# Mutational analysis of a minibinder against a Barnesiella protein

The target was the Immunity protein 30 domain-containing protein from *Barnesiella*.

Target sequence: MNNELKKILSSDTDGLLTYEYIANHMGTCDDDMPALADNIIRVDLTGQITVSAALYLHATGPDKYKDIIDKLIAASLQKDREHKYIVDLLPGIWGEDYKSHVEELNRASDNFRRIYKRIYSNDII

Starting binder sequence: MTEKEKQAHKNTILALYPEHLGLIYGRLKRKGESDETYNRSVSEAYDSKNNIIQIIEDRAAREAAQ

Structure prediction before any mutation:
Amino acid sequence: MNNELKKILSSDTDGLLTYEYIANHMGTCDDDMPALADNIIRVDLTGQITVSAALYLHATGPDKYKDIIDKLIAASLQKDREHKYIVDLLPGIWGEDYKSHVEELNRASDNFRRIYKRIYSNDII
Amino acid sequence: MTEKEKQAHKNTILALYPEHLGLIYGRLKRKGESDETYNRSVSEAYDSKNNIIQIIEDRAAREAAQ
């Protein structure tokens, strides 16, 4: 792990420095991607950067980053209690037509089931 | 990857870009960054957006060449 990355991981207070590092090094930081994602999960208070990182990684390497994306999505559920940001995950990860496939997606993905239930089966919060 | 899938991925990046700019601006207002640091972050965000779009295009082109 290089010194620049160590400084980012120790000094980032809200996840933006880590997100910028990922964006600026996409294609050349894959070995460090687990640590970068873990740092976002550690410091992001609202889930905004956690959700954005999940969408970013899904757009660029949905298979390559699958486990990391799943971890970011799961973490965003704990952070975004008012679901300001996790609502974007439904179309962004599972497609704009996700409502046509809810039964299948509920069986296939714990993350989908938990987000969908949070957003559609509870009108309060 | 299909052309529809490629466009969906690119649209995700294009939607994230103004949110990224908003985060950079919020940091300026909260932390009192210099205008030069802010301008550099904005320029880097623009370059990163285009690099990622190019990564998506390159992946689509590789898969189409099979």

All structures and changes in binding described here were computed predictions, and none was measured in the laboratory.

## Contacts along the two binder helices

The first variant combined Glu44Leu and Asn51Tyr in the binder's second helix, and was predicted to bind far more loosely than the starting design. Originally, Glu44 only grazed target Asn24, as Asn51 did target Met26. With both polar residues exchanged for more hydrophobic ones, no reliable bound arrangement emerged. Such marginal contacts did not explain the loss, and the starting design remained the running best.

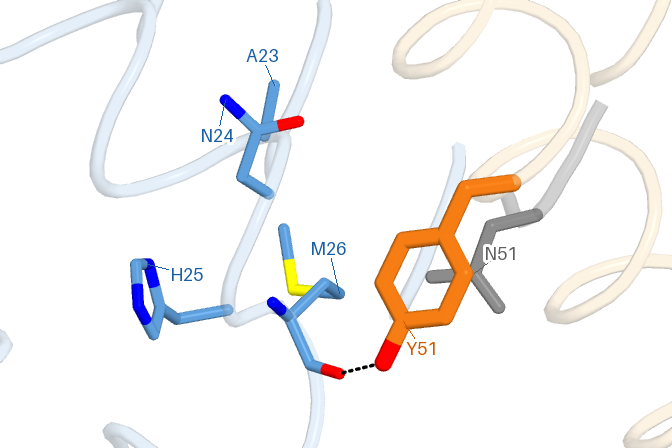
Binder mutation Asn51Tyr near target Asn24 and Met26, with the old side chain in gray, the new one in orange and target residues in blue. Here and below, any dashes link polar atoms that lie close in one sampled model; some don't hold up in repeat predictions, and the text doesn't count them.

With Leu16Tyr and Glu44Arg, predicted binding suffered severely. Binder Leu16, in the first helix, had rested against target Ser52, Leu55 and Tyr56, whereas the variant could not be placed with confidence. Tyrosine may have been too bulky for that site, but its effect could not be separated from the charge reversal at position 44.

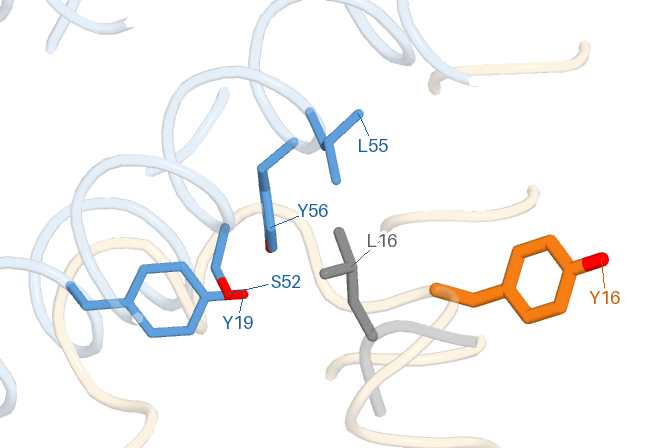
Binder Leu16Tyr overlaid on the earlier pose, with target Tyr19, Ser52, Leu55 and Tyr56.

The computed effect of Ile13Tyr was strongly unfavorable. In the first helix, Ile13 had lain against target Tyr56 and Ala59, and its replacement left the complex without a well-defined geometry. A compact aliphatic side chain presumably suited this surface better than a long aromatic one.

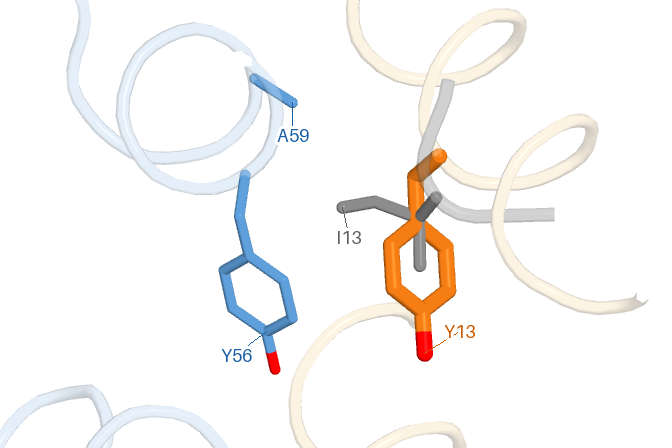
Binder Ile13Tyr superimposed on the earlier pose beside target Tyr56 and Ala59.

The next variant carried His9Asn, which was predicted to hurt binding greatly. His9, early in the first helix, had leaned on target Ala59, and the variant had no dependable binding mode. The smaller amide may have been a poor substitute for the flat packing surface of the histidine ring.

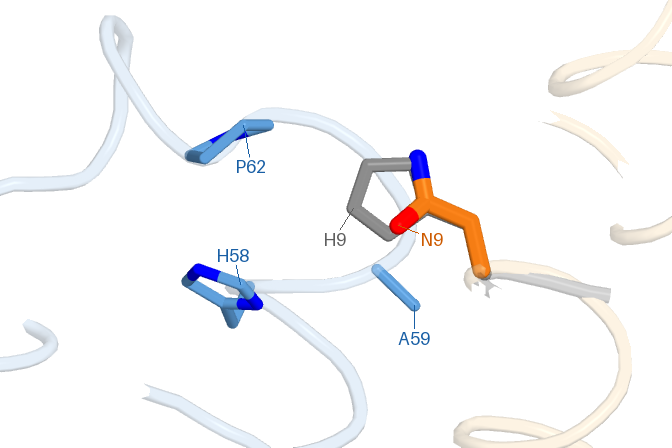
Binder His9Asn overlaid on the earlier pose, with target His58, Ala59 and Pro62.

The expected effect of Leu23Tyr with Arg59Leu was weaker binding. In the first helix, Tyr23 kept the leucine's contacts with target Leu16, Gln48 and Ile49 and also reached target Asp14, while the salt bridge from binder Arg30 to that aspartate disappeared. In the second helix, Leu59 merely brushed target Thr60, whose backbone had accepted a hydrogen bond from Arg59. Either polar loss could have outweighed the added packing.

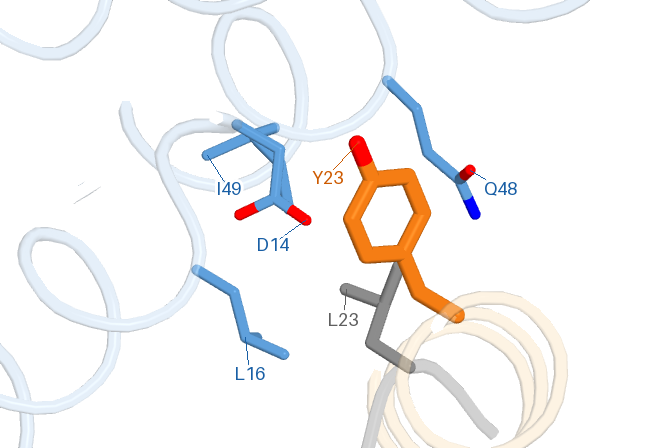
Binder Leu23Tyr among target Asp14, Leu16, Gln48 and Ile49.

Predicted affinity was compromised by Leu16Ile. The isoleucine still met target Leu55 and Tyr56 but no longer reached Ser52. Because the two side chains are equal in size and similar in hydrophobicity, the result suggested that shape mattered, with leucine's branch, farther from the backbone, fitting the site better.

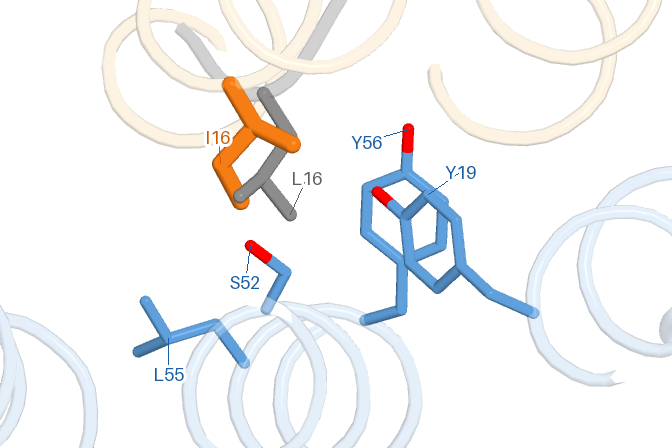
Binder Leu16Ile beside target Tyr19, Ser52, Leu55 and Tyr56.

## The second helix around target Asn24

The Ser43Val variant was modelled as a much looser binder than the running best. Ser43 had made no persistent contact with the target, yet the variant could not be positioned reliably. The contacts offered no explanation, although valine's branching near the backbone might have disturbed the helix.

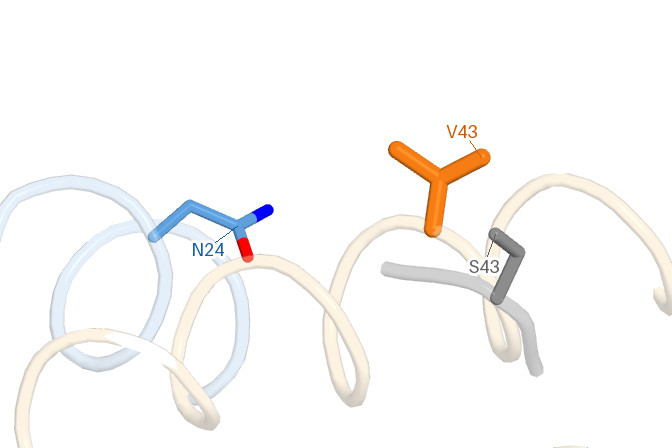
Binder Ser43Val superimposed on the earlier pose, with target Asn24.

In the case of Glu44Asn, computed binding suffered heavily. Glu44 had only skimmed target Asn24, but with asparagine no convincing complex formed. All three replacements at this position removed a negative charge, so the glutamate may have served an electrostatic or structural role, though only this variant tested the position alone.

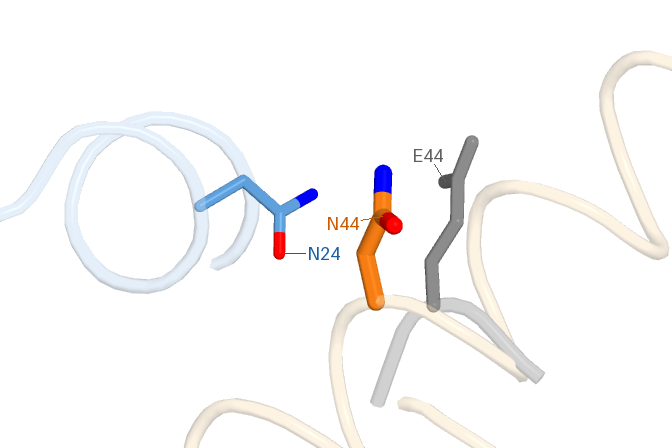
Binder Glu44Asn next to target Asn24.

Together, His9Val and Ser48Leu were highly unfavorable for predicted binding. Val9 retained the contact with target Ala59. Leu48 lay against target Glu20 and Ala23 but lacked the serine's hydrogen bonds to the Ala23 backbone and to Asn24. Elsewhere, binder Arg30 lost its salt bridge to target Asp14, Lys31 its hydrogen bond to target Thr13, and Ile52 its contact with target Thr60. These scattered losses suggested that the binder had shifted.

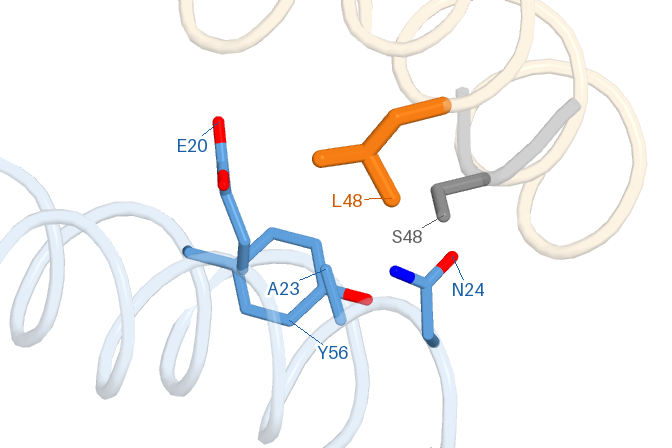
Binder Ser48Leu with target Glu20, Ala23, Asn24 and Tyr56.

## The target surface from Ser52 to Thr60

Another variant paired Leu16Phe with Arg59Ile and was predicted to harm binding substantially. Phe16 touched target Tyr19 and Ser52 but gave up Leu55 and Tyr56, while Ile59 replaced the hydrogen bond to target Thr60 with simple packing. Binder Ile13 also parted from target Ala59, and binder Arg30 from target Asp14. A potentially repulsive approach of binder Glu19 to target Asp88 disappeared, but apparently could not offset these losses.

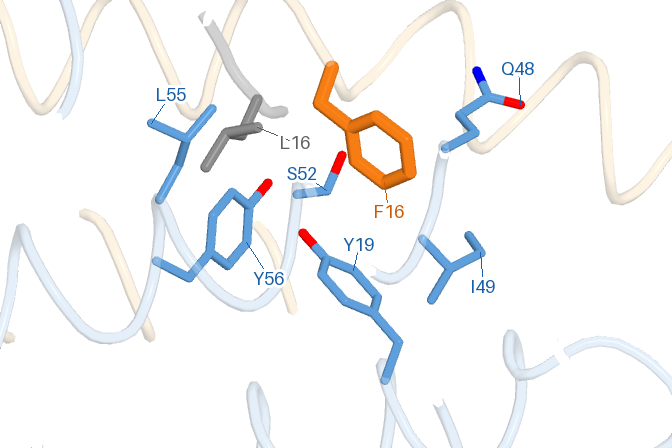
Binder Leu16Phe amid target residues including Tyr19, Ser52, Leu55 and Tyr56.

The expected consequence of His9Met with Ile13Met was much weaker binding. Both methionines kept their predecessors' partners, Met9 lying on target Ala59 and Met13 on target Tyr56 and Ala59. The contacts therefore did not explain the result, although ordering two flexible side chains may have carried a cost.

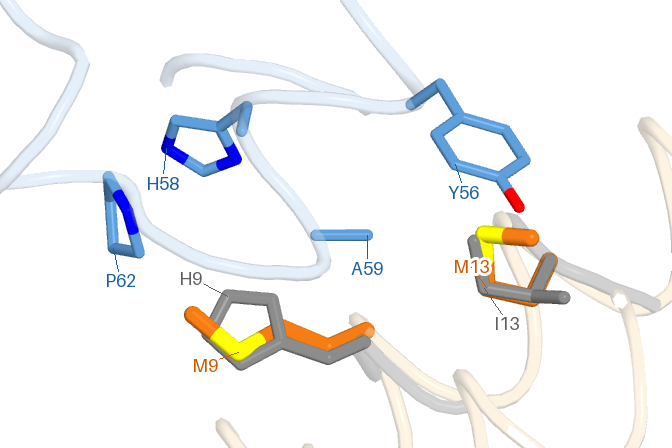
Binder His9Met and Ile13Met with target Tyr56, His58, Ala59 and Pro62.

Modelled affinity was badly compromised by Ile13Gln. The isoleucine's packing against target Tyr56 and Ala59 gave way to an uncertain placement of the binder. Taken with the tyrosine and methionine variants, this suggested that position 13 needed a side chain both nonpolar and compact. The starting design was still the running best.

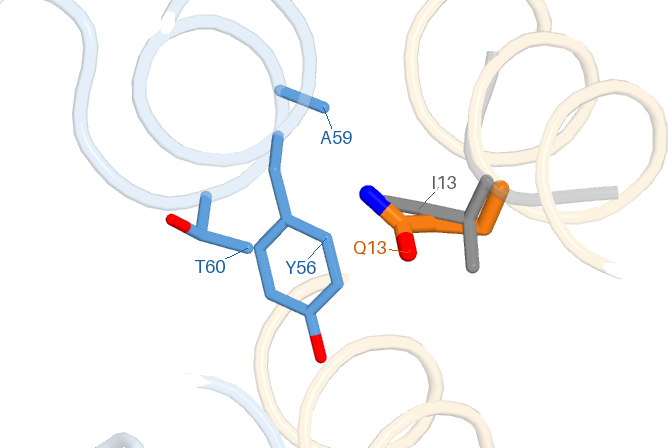
Binder Ile13Gln overlaid on the earlier pose, with target Tyr56, Ala59 and Thr60.

## The first helix from Glu19 to Lys29

The Lys29Ile variant was predicted to bind far more tightly and became the running best. Neither lysine nor isoleucine engaged the target consistently. Binder Leu23 even lost its contact with target Ile49, and binder Ser48 its hydrogen bond to target Asn24, so the contacts did not account for the gain. An effect on the binder's own fold was one possibility. Subsequent variants all carried Ile29.

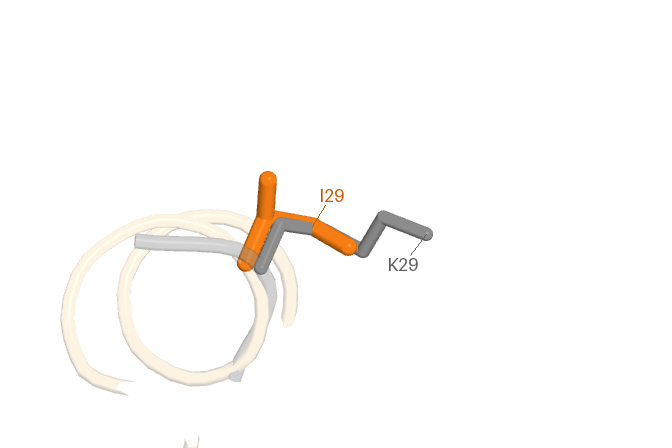
Binder Lys29Ile, with no target residue near enough to be drawn.

With His20Asn, predicted binding deteriorated sharply from the new running best. His20 had rested against target Tyr19, and the variant yielded no trustworthy bound structure. Histidine can pack broadly against an aromatic ring, an interaction that the shorter asparagine probably could not reproduce.

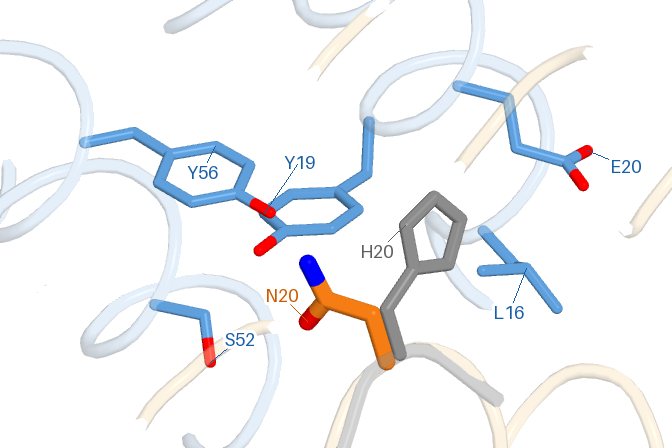
Binder His20Asn superimposed on the earlier pose, near target residues including Tyr19 and Glu20.

The computed effect of Glu19Trp was unfavorable. In the running best, Glu19 made only glancing contact with target Ser52, whereas tryptophan spread over target Gln48, Val51, Tyr85 and Asp88. Binder Leu23 regained target Ile49 and binder Ser48 its hydrogen bond to target Asn24, although binder Ile52 lost target Thr60. More extensive contact thus did not yield a better design, for reasons the contacts left unclear.

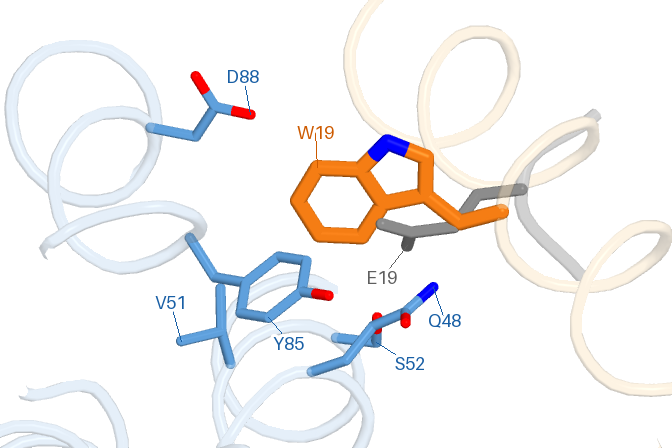
Binder Glu19Trp with target Gln48, Val51, Ser52, Tyr85 and Asp88.

## The contact face and flanks of both helices

His9Lys and Gln54Glu were introduced together and were predicted to hurt binding. Lys9 still met target Ala59, position 54 in the second helix had no lasting target contact in either form, and binder Ser48 recovered its hydrogen bond to target Asn24. No lost contact explained the decline, to which either new charge might have contributed.

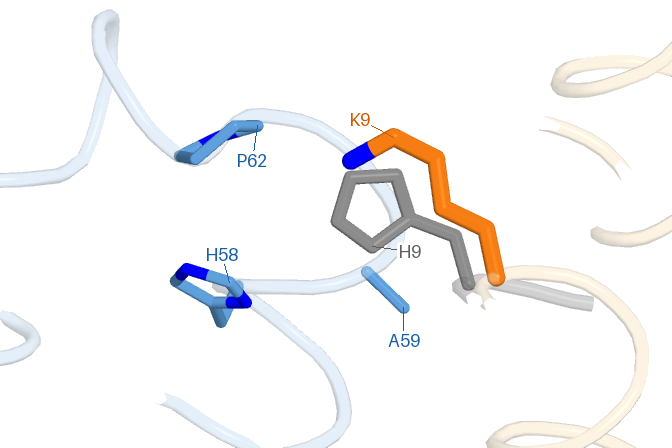
Binder His9Lys beside target His58, Ala59 and Pro62.

The expected result of Leu16Phe with Leu23Pro was far weaker binding. Binder Leu16 had covered target Ser52, Leu55 and Tyr56, and binder Leu23 had met target Leu16 and Gln48. Without these leucines, no credible arrangement was found. Proline tends to break helices, and phenylalanine had appeared in a poor variant before, so both were plausible causes.

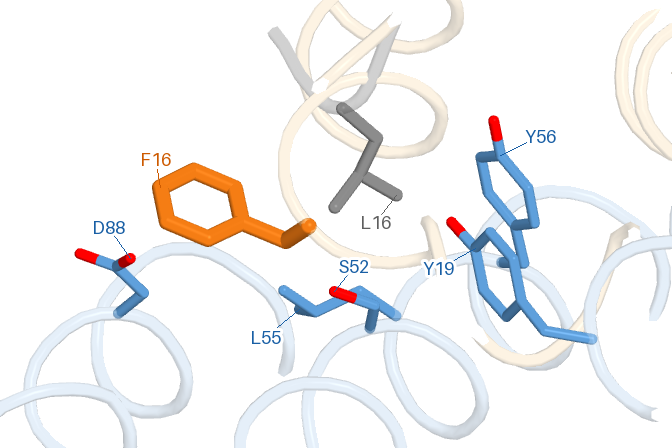
Binder Leu16Phe overlaid on the earlier pose, with target Tyr19, Ser52, Leu55, Tyr56 and Asp88.

Predicted affinity improved with Leu28Ala and Ile52Ala, and both mutations were kept. Position 28 in the first helix had no stable target contact before or after. In the second helix, Ile52 had touched target Met26, Tyr56 and Thr60, whereas alanine retained only Tyr56. Reduced bulk may have let the helices settle more comfortably, or alanine's preference for helices may have helped, but neither mutation could be credited alone.

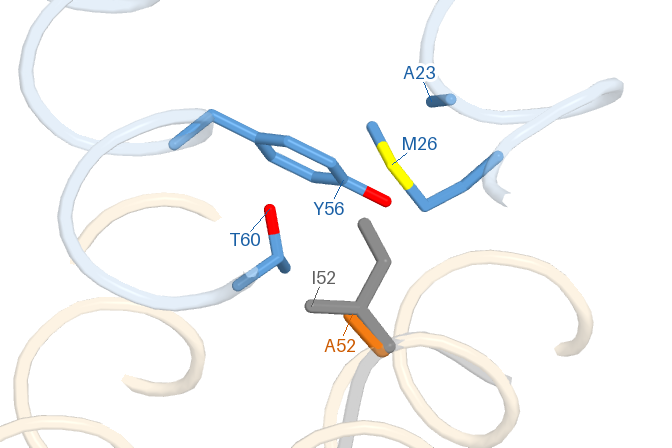
Binder Ile52Ala with target Ala23, Met26, Tyr56 and Thr60.

## The interface as a whole

The best design overall carried Leu28Ala, Lys29Ile and Ile52Ala. Its interface was modelled with confidence, and its predicted binding was far better than that of the starting design.

Final binder sequence: MTEKEKQAHKNTILALYPEHLGLIYGRAIRKGESDETYNRSVSEAYDSKNNAIQIIEDRAAREAAQ

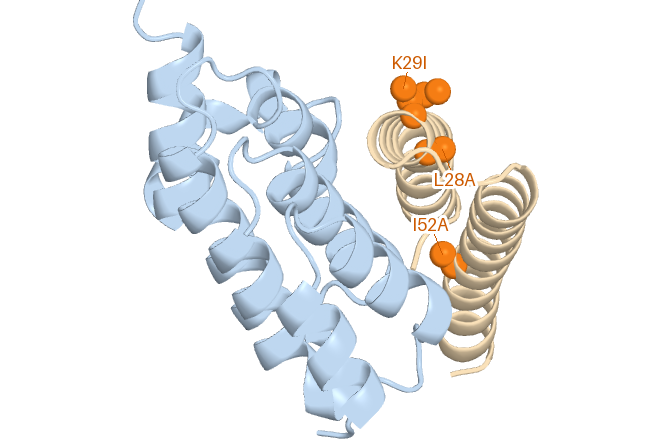
The final complex, with the target in pale blue, the binder in pale orange and side chains that differ from the start as orange spheres.

The predictions favored a binder whose first helix laid closely fitting side chains on target Ser52, Leu55, Tyr56 and Ala59. This meant isoleucine at binder position 13 and leucine at 16, supported by Thr12. Histidine was preferred at positions 9 and 20. In the final model, His9 met target His58 and Ala59, while His20 lay against target Tyr19 and hydrogen-bonded to target Glu20. Binder Leu23 extended the packing to target Leu16 and Gln48.

Around this core, the favored design kept salt bridges from binder Arg27 to target Glu20 and from binder Arg30 to target Asp14, along with a hydrogen bond from binder Arg59 to the target Thr60 backbone, although none was tested in isolation. Its second helix presented the small Ser48 and Ala52 to target Ala23 and Tyr56, and the nonpolar Ile55 and Ile56 to target Met26 and Ala59.

The predictions disfavored aromatic or polar replacements at binder position 13, a change of shape at 16, asparagine in place of either histidine, and tryptophan at 19. They also depended on residues with little or no target contact, favoring isoleucine at position 29 and the retention of Ser43 and Glu44.